Client: There is a tyrosine in a loop near the tail of my target, hydroxyisourate hydrolase, and my 75-residue minibinder is modelled against its ring.

The target sequence is MSAGLTTHVLDTSQEGPASGVEVTLQRVDRSGETETLTAGTTNDDGRLDEPLLGPDEMESGTYQLVFDVGRYYRDGPGGSSFLETVPVRFVIDEPDEQYHVPLLLSPGGYTTYRGS

The starting design is GPKYEASPEAIRIIENGLRRAVEYFARERRADPEGAEEYIRRVMRMLRKYLGASPEALRRMEERLLRFAEEAYSQ

Predicted structure:
């Protein structure tokens, strides 16, 4: 598997991928301040059309994904927006590896994890 | 060999999150046992299609979730 950073958004309440979720990738410095590196919007499969980081862009450091779920929820059939953003802060310390960091939306919460 | 986007550890984490969702329905939304079973079966159908996980692991997860839902609604 080639190195890179990817995500996948699934919505258990809608029985499928969460399409149209804005995802922002940030680098986090030692003071905790963030710098936006890239952003994308999930496609019909709940994925981004391009990796958030390609193999040549992988560097060790602290990163944060920000999922704009509030806009997604408001645009959906429920119209609810209790959650606005879901930040997931994580470390890449082996930049030659694949990092898959998905978001699973559920009633009452969410789950995130590192995939394979 | 079979490499999956969701590892066995990821499967456990996902299952724990789904258990929380079932508990949420039992306590906060007053879903009946049939509603919880329907939710579980719908979610598992979705995970089989989109998650990238072992079919056997997902089958076992579904069995465990259904048993958990029965226990959560028993008084």
């Amino acid at each position: 598997m080639s190195a890179g950073l990817t995500t996948h958004v699934l919505d258990t309440s809608q029985e499928g991928p969460a399409s149209g979720v804005e995802v922002t990738l940030q680098r986090v410095d030692r003071s905790g301040e963030t710098e936006t590196l890239t952003a994308g919007t999930t496609n019909d499969d709940g994925r981004l059309d391009e990796p958030l980081l390609g193999p040549d862009e992988m560097e060790s450091g602290t990163y944060q994904l920000v999922f704009d779920v509030g806009r997604y929820y408001r645009d959906g059939p429920g119209g609810s927006s209790f959650l606005e953003t879901v930040p997931v802060r994580f470390v890449i310390d082996e930049p030659d590896e694949q990092y898959h960091v998905p978001l699973l939306l559920s009633p009452g919460g969410y789950t995130t994890y590192r995939g394979s | 060999g079979p490499k999956y986007e969701a590892s066995p550890e990821a499967i456990r984490i996902i299952e724990n999150g789904l258990r929380r969702a079932v508990e949420y329905f039992a306590r906060e939304r007053r879903a009946d046992p049939e509603g919880a079973e329907e939710y579980i079966r719908r979610v598992m159908r979705m995970l089989r299609k989109y998650l990238g996980a072992s079919p056997e692991a997902l089958r076992r997860m579904e069995e465990r979730l259904l048993r958990f839902a029965e226990e959560a609604y028993s008084q």

How do they fit together?

Consultant: That is the target's Tyr113, and the binder's first helix lies against it and the Pro107–Gly108 loop. The second helix covers the target's Leu10, Thr12 and Glu15 through Pro17, while the binder's N-terminal loop reaches toward target Arg47. Every structure here, and every gain, loss or tie, is computed rather than measured.

Client: What happens in a trial of Glu5→Pro, in that N-terminal loop?

Consultant: The result is a better predicted binder and becomes the parent sequence. Glu5 has a salt bridge to the target's Arg47, rests against His100 and forms a backbone hydrogen bond with Ser116. Proline gives these up and only grazes target Gly115, while binder Tyr4 gains contact with target Gln98. The salt bridge appears dispensable, though the contacts do not clearly explain the gain.

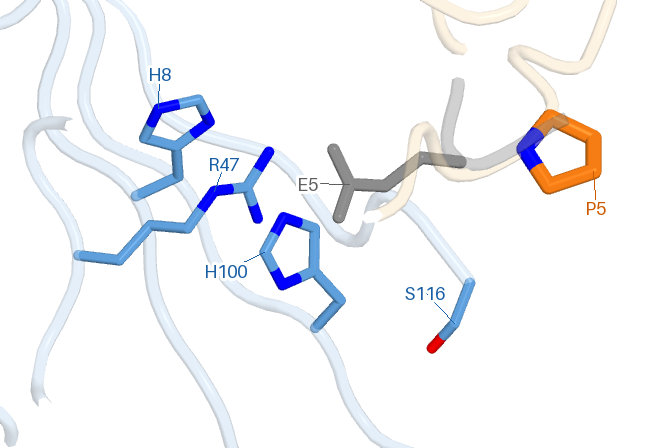
Glu5→Pro near target His8, Arg47, His100 and Ser116, with the old side chain gray, the new one orange and target residues blue. The close-ups each come from a single predicted structure, whose polar contacts are dashed; a bond that most other predictions lack is treated as absent in the text.

Client: What about Pro2→Tyr in the loop, with Tyr39→Arg and Arg42→Tyr in the second helix?

Consultant: That is a far poorer predicted binder, with no reliable placement on the target. In the parent sequence, Pro2 makes a backbone hydrogen bond to target Arg47, Tyr39 hydrogen-bonds to Thr12 and lies against it and Pro107, and Arg42 meets Glu15. Losing the ring or moving the positive charge could matter, but this trial cannot separate the replacements.

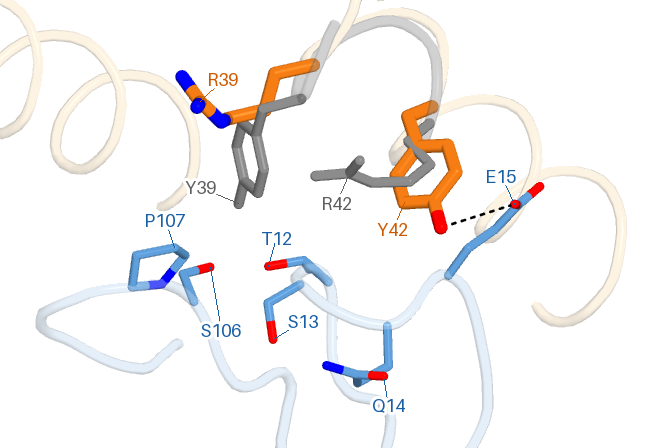
Arg42→Tyr and Tyr39→Arg near target Thr12, Glu15 and Pro107.

Client: And Ile14→Pro, in the first helix?

Consultant: It too is a much poorer predicted binder. Ile14 presses against the target's Tyr113, whereas the proline variant has no dependable pose. Proline lacks the backbone hydrogen a helix needs, so it may distort the helix as well as remove that nonpolar contact.

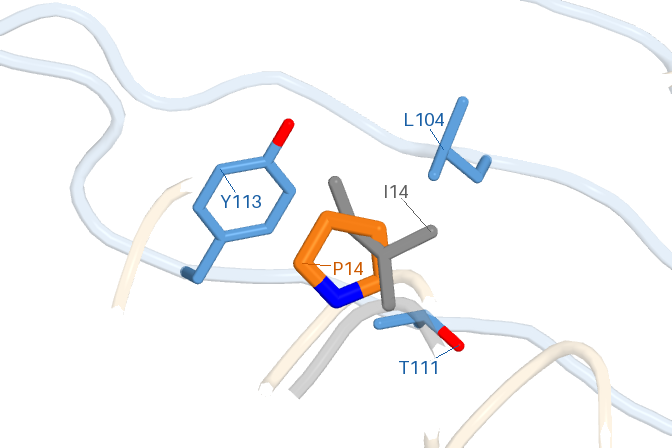
Ile14→Pro beside target Leu104, Thr111 and Tyr113.

Client: Does Gly1→Ser change anything?

Consultant: It is about an equal predicted binder, and glycine stays. This terminal residue only brushes the target's Asp45 and Arg47, and serine finds no lasting partner, so little seems to depend on it.

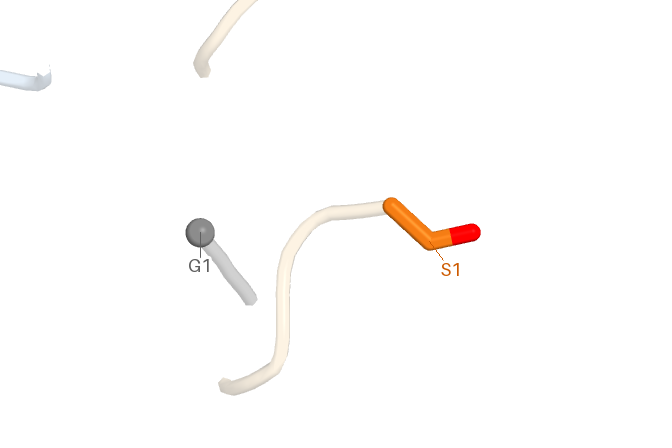
Gly1→Ser, with the old binder laid onto the new pose and no target residue close enough to draw.

Client: Suppose we combine Ala21→Val in the first helix with Arg42→Asn and Arg45→Lys in the second.

Consultant: The combination is a poorer predicted binder. Valine leans on target Pro107, which alanine scarcely reaches, but binder Tyr24 loses its hold on Pro107 and Gly108. Asn42 still meets target Glu15, while Lys45 fails to keep the salt bridge that Arg45 makes with it. Crowding at the proline and weaker charge pairing are both plausible causes.

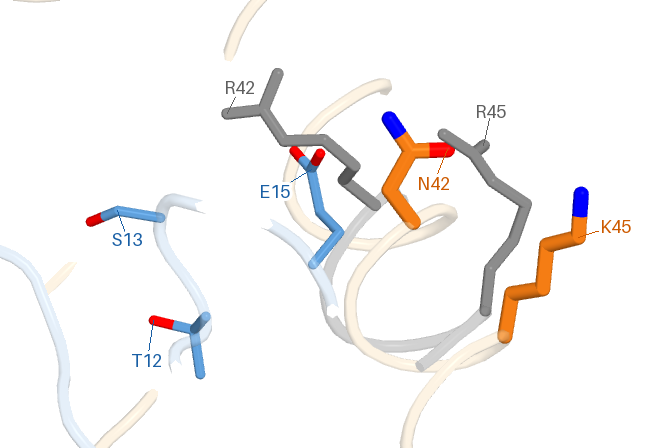
Arg42→Asn and Arg45→Lys near target Thr12, Ser13 and Glu15.

Client: How does Tyr24→Phe fare?

Consultant: It is neither a better nor a poorer predicted binder, so tyrosine remains. Either ring extends from the first helix over the target's Pro107 and Gly108. Aromatic faces pair well with proline, and the hydroxyl apparently adds little.

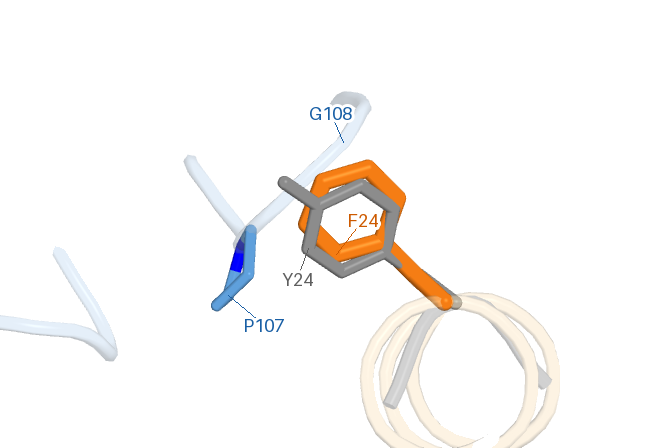
Tyr24→Phe beside target Pro107 and Gly108.

Client: What does Ile14→Ala do?

Consultant: This variant is a far poorer predicted binder, with no trustworthy pose. Alanine suits a helix, so backbone distortion cannot readily account for both results at this position. More likely, a methyl group is too small to replace isoleucine against the target's Tyr113.

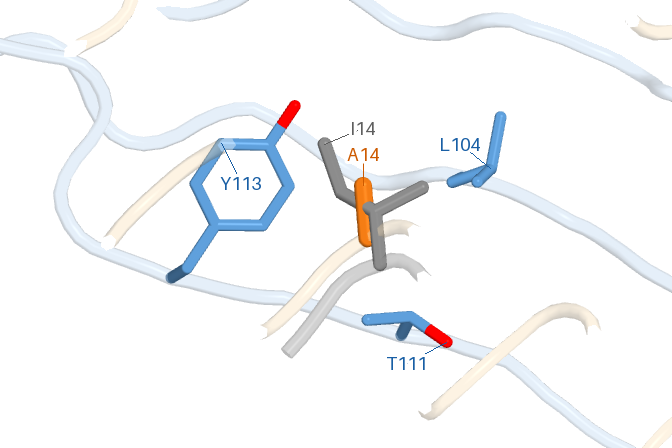
Ile14→Ala beside target Leu104, Thr111 and Tyr113.

Client: What about Tyr39→Ile by itself?

Consultant: Here the design is a much poorer predicted binder. Tyrosine spans the target's Thr12 and Pro107 and hydrogen-bonds to the threonine, but isoleucine holds neither. Binder Tyr24 also slips off Pro107, and binder Arg45 loses its salt bridge to Glu15. The long ring and its hydroxyl may seat both helices, which would also fit the trial containing arginine here.

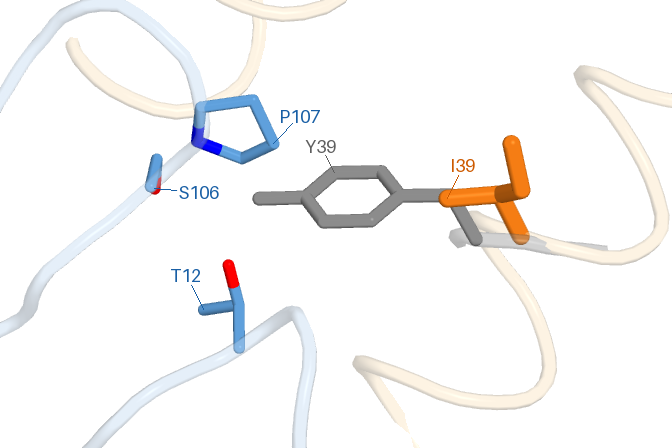
Tyr39→Ile near target Thr12, Ser106 and Pro107.

Client: And Ile14→Trp?

Consultant: Again, that is a far poorer predicted binder. Isoleucine's contact with target Tyr113 gives way to an uncertain placement of the whole binder. Taken with proline and alanine, tryptophan suggests that this spot needs a nonpolar side chain of closely matched size and shape.

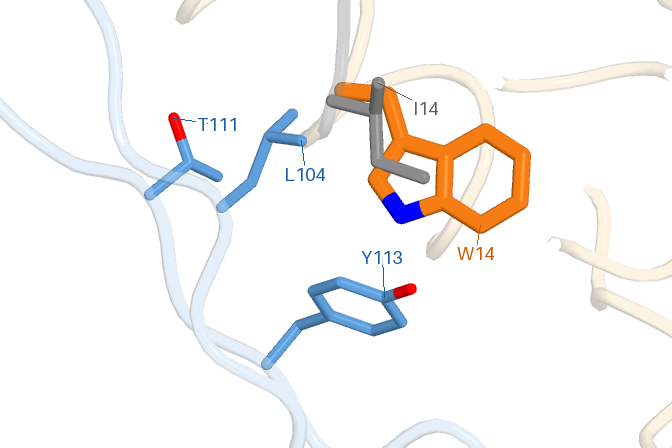
Ile14→Trp beside target Leu104, Thr111 and Tyr113.

Client: What comes of Phe25→Leu, in the first helix?

Consultant: It is a far better predicted binder, and the parent sequence now carries Leu25 along with Pro5. Both phenylalanine and leucine rest against the target's Pro107, so the contacts alone do not explain the difference. A smaller, more flexible side chain may settle more easily beside the binder's Tyr24 and Tyr39, which share that proline.

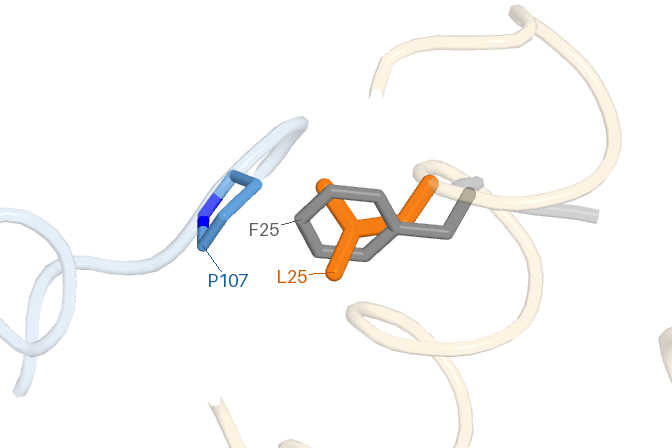
Phe25→Leu beside target Pro107.

Client: How about Ala10→Trp, earlier in that helix?

Consultant: That replacement gives a design that is a much poorer predicted binder. Tryptophan contacts target Tyr113 just as alanine does, but binder Tyr4 loses contact with target Gln98. The bulky ring probably pushes this end of the binder out of position, where a methyl group allows a close approach.

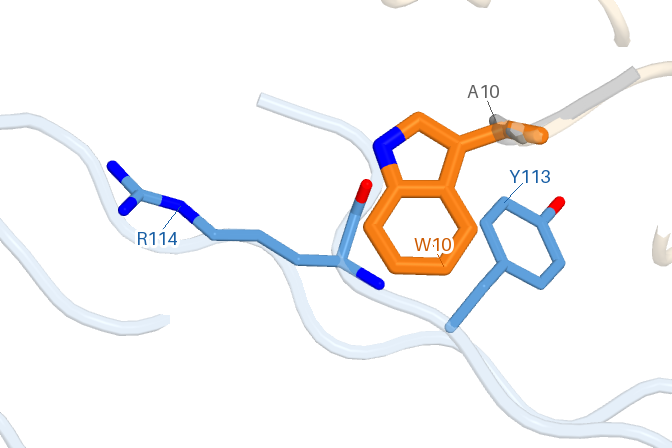
Ala10→Trp beside target Tyr113 and Arg114.

Client: What if we revisit the loop with Pro5→Gly?

Consultant: It is a comparable predicted binder, and proline is kept. Where proline just skims target Gly115, glycine makes backbone hydrogen bonds with Ser116, and binder Tyr4 gains one to target Gln98. These bring no net benefit, perhaps because a flexible loop costs more to hold still. Since glycine does as well, proline's rigidity alone seems unlikely to explain its advantage over glutamate.

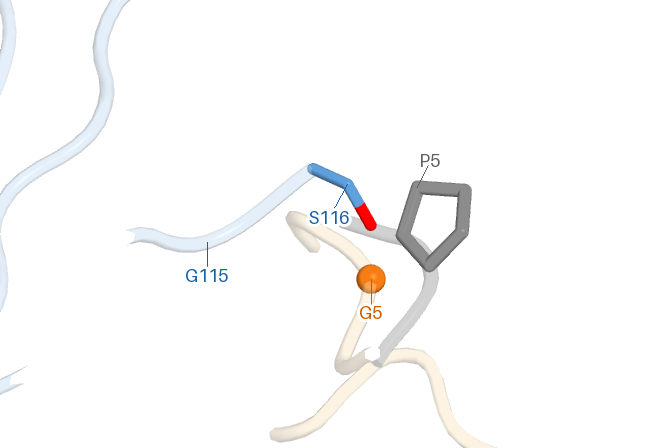
Pro5→Gly near target Gly115 and Ser116.

Client: And Gly17→Ser, in the middle of the first helix?

Consultant: The serine version is a far poorer predicted binder. Glycine lies just within reach of the target's Ser106 and Thr111. Serine presses on Thr111, and binder Arg20 gains a hydrogen bond to that same residue. Extra contact is no guarantee: the helix may lie so close to the target that even a small side chain wedges them apart.

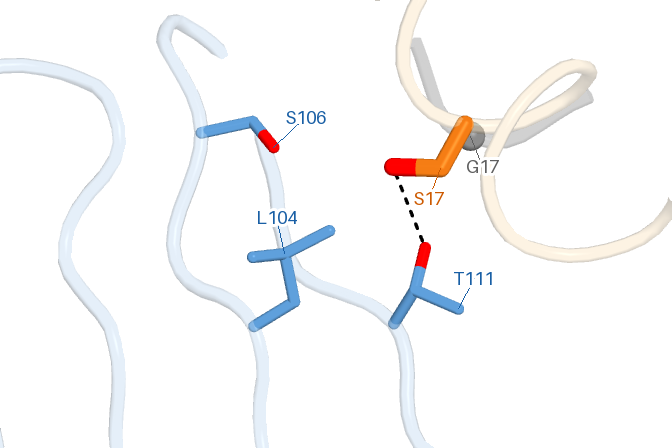
Gly17→Ser near target Leu104, Ser106 and Thr111.

Client: Does Tyr4→Lys, in the loop, make a difference?

Consultant: It is roughly as good a predicted binder, so Tyr4 stays. The ring rests on the target's Met1, Gln98 and His100, while lysine merely grazes Ser116. Those contacts seem expendable, so losing the one with Gln98 is probably a symptom in the Ala10→Trp trial rather than its cause.

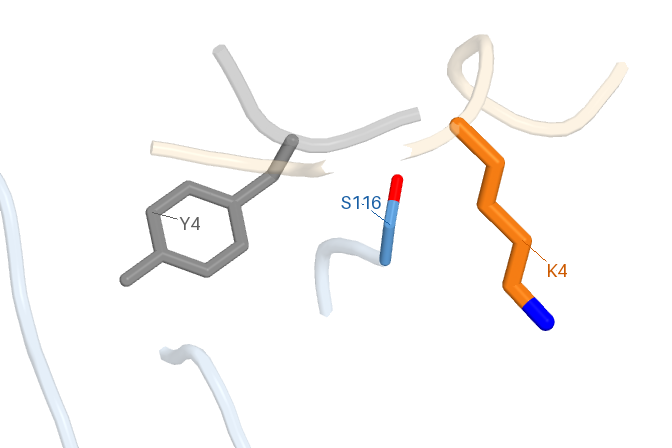
Tyr4→Lys near target Ser116, with the old binder laid onto the new pose.

Client: What about Pro2→Tyr together with Tyr24→Trp and Tyr50→Val?

Consultant: This set is a poorer predicted binder. Tyr2 keeps the backbone hydrogen bond to target Arg47, and Trp24 still covers Pro107 and Gly108. In the second helix, Tyr50 stretches across the target's His8, Leu10 and Pro17, but valine reaches only His8. That lost coverage is the likeliest cause, although no trial isolates it.

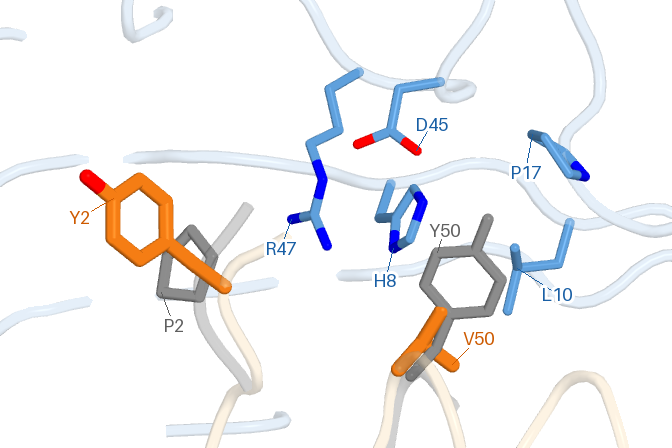
Tyr50→Val and Pro2→Tyr near target His8, Leu10, Pro17, Asp45 and Arg47.

Client: And Ile13→Ala in the first helix, with Val43→Ser and Met46→Leu in the second?

Consultant: That design is a better predicted binder, and all three replacements enter the parent sequence. Ile13 lies against target Tyr113, whereas alanine only brushes it and Thr111. Ser43 keeps valine's contact with target Thr12, and Leu46 covers Leu10, Thr12, Glu15 and Gly16 as methionine does. Binder Arg20 gains a hydrogen bond to Thr111, and binder Arg45 now lies against Glu15. Trimmer side chains may let the helices settle, but no single replacement can take the credit. The Arg20 bond also appears with Gly17→Ser, so it is not enough alone.

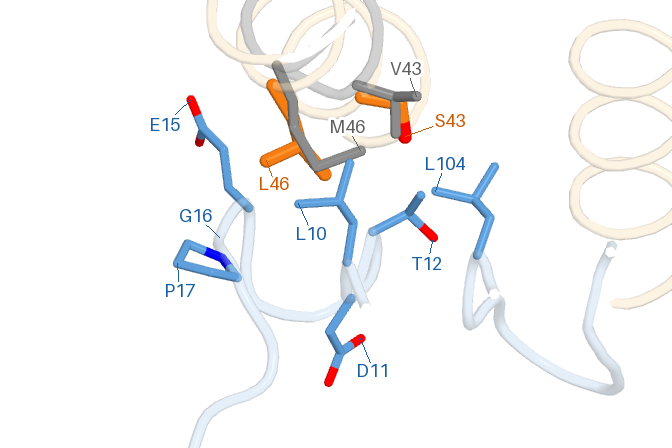
Met46→Leu and Val43→Ser near target Leu10, Thr12, Glu15 and Gly16.

Client: Which design comes out best overall?

Consultant: That last one, carrying Glu5→Pro, Ile13→Ala, Phe25→Leu, Val43→Ser and Met46→Leu. It is a far better predicted binder than the start, with a confidently modelled interface.

Its sequence is GPKYPASPEAIRAIENGLRRAVEYLARERRADPEGAEEYIRRSMRLLRKYLGASPEALRRMEERLLRFAEEAYSQ

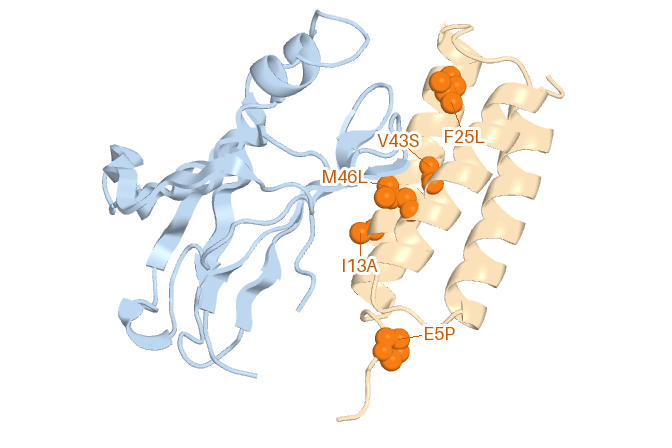
The whole final complex, with the target pale blue, the binder pale orange and side chains that differ from the start as orange spheres.

Client: So what does this target want from a binder?

Consultant: The predictions favor a close, largely nonpolar fit along both helices. Against the target's Tyr113, they favor a small Ala10 and a medium, branched Ile14 on the binder, with Gly17 leaving room by target Thr111. Around the target's Pro107, they favor an aromatic ring at binder position 24, leucine over phenylalanine at 25, and Tyr39 reaching across to hydrogen-bond with target Thr12.

With less certainty, since these positions change only in groups, they favor binder Leu46 and Tyr50 over the target's Leu10 patch, and binder Arg42 and Arg45 beside the acidic Glu15. The N-terminal loop is more forgiving, though proline is preferred to glutamate at position 5.

The changes to avoid are bulk at binder position 10, even a small side chain at 17, proline or a much smaller or larger residue at 14, and loss of the tyrosine at 39.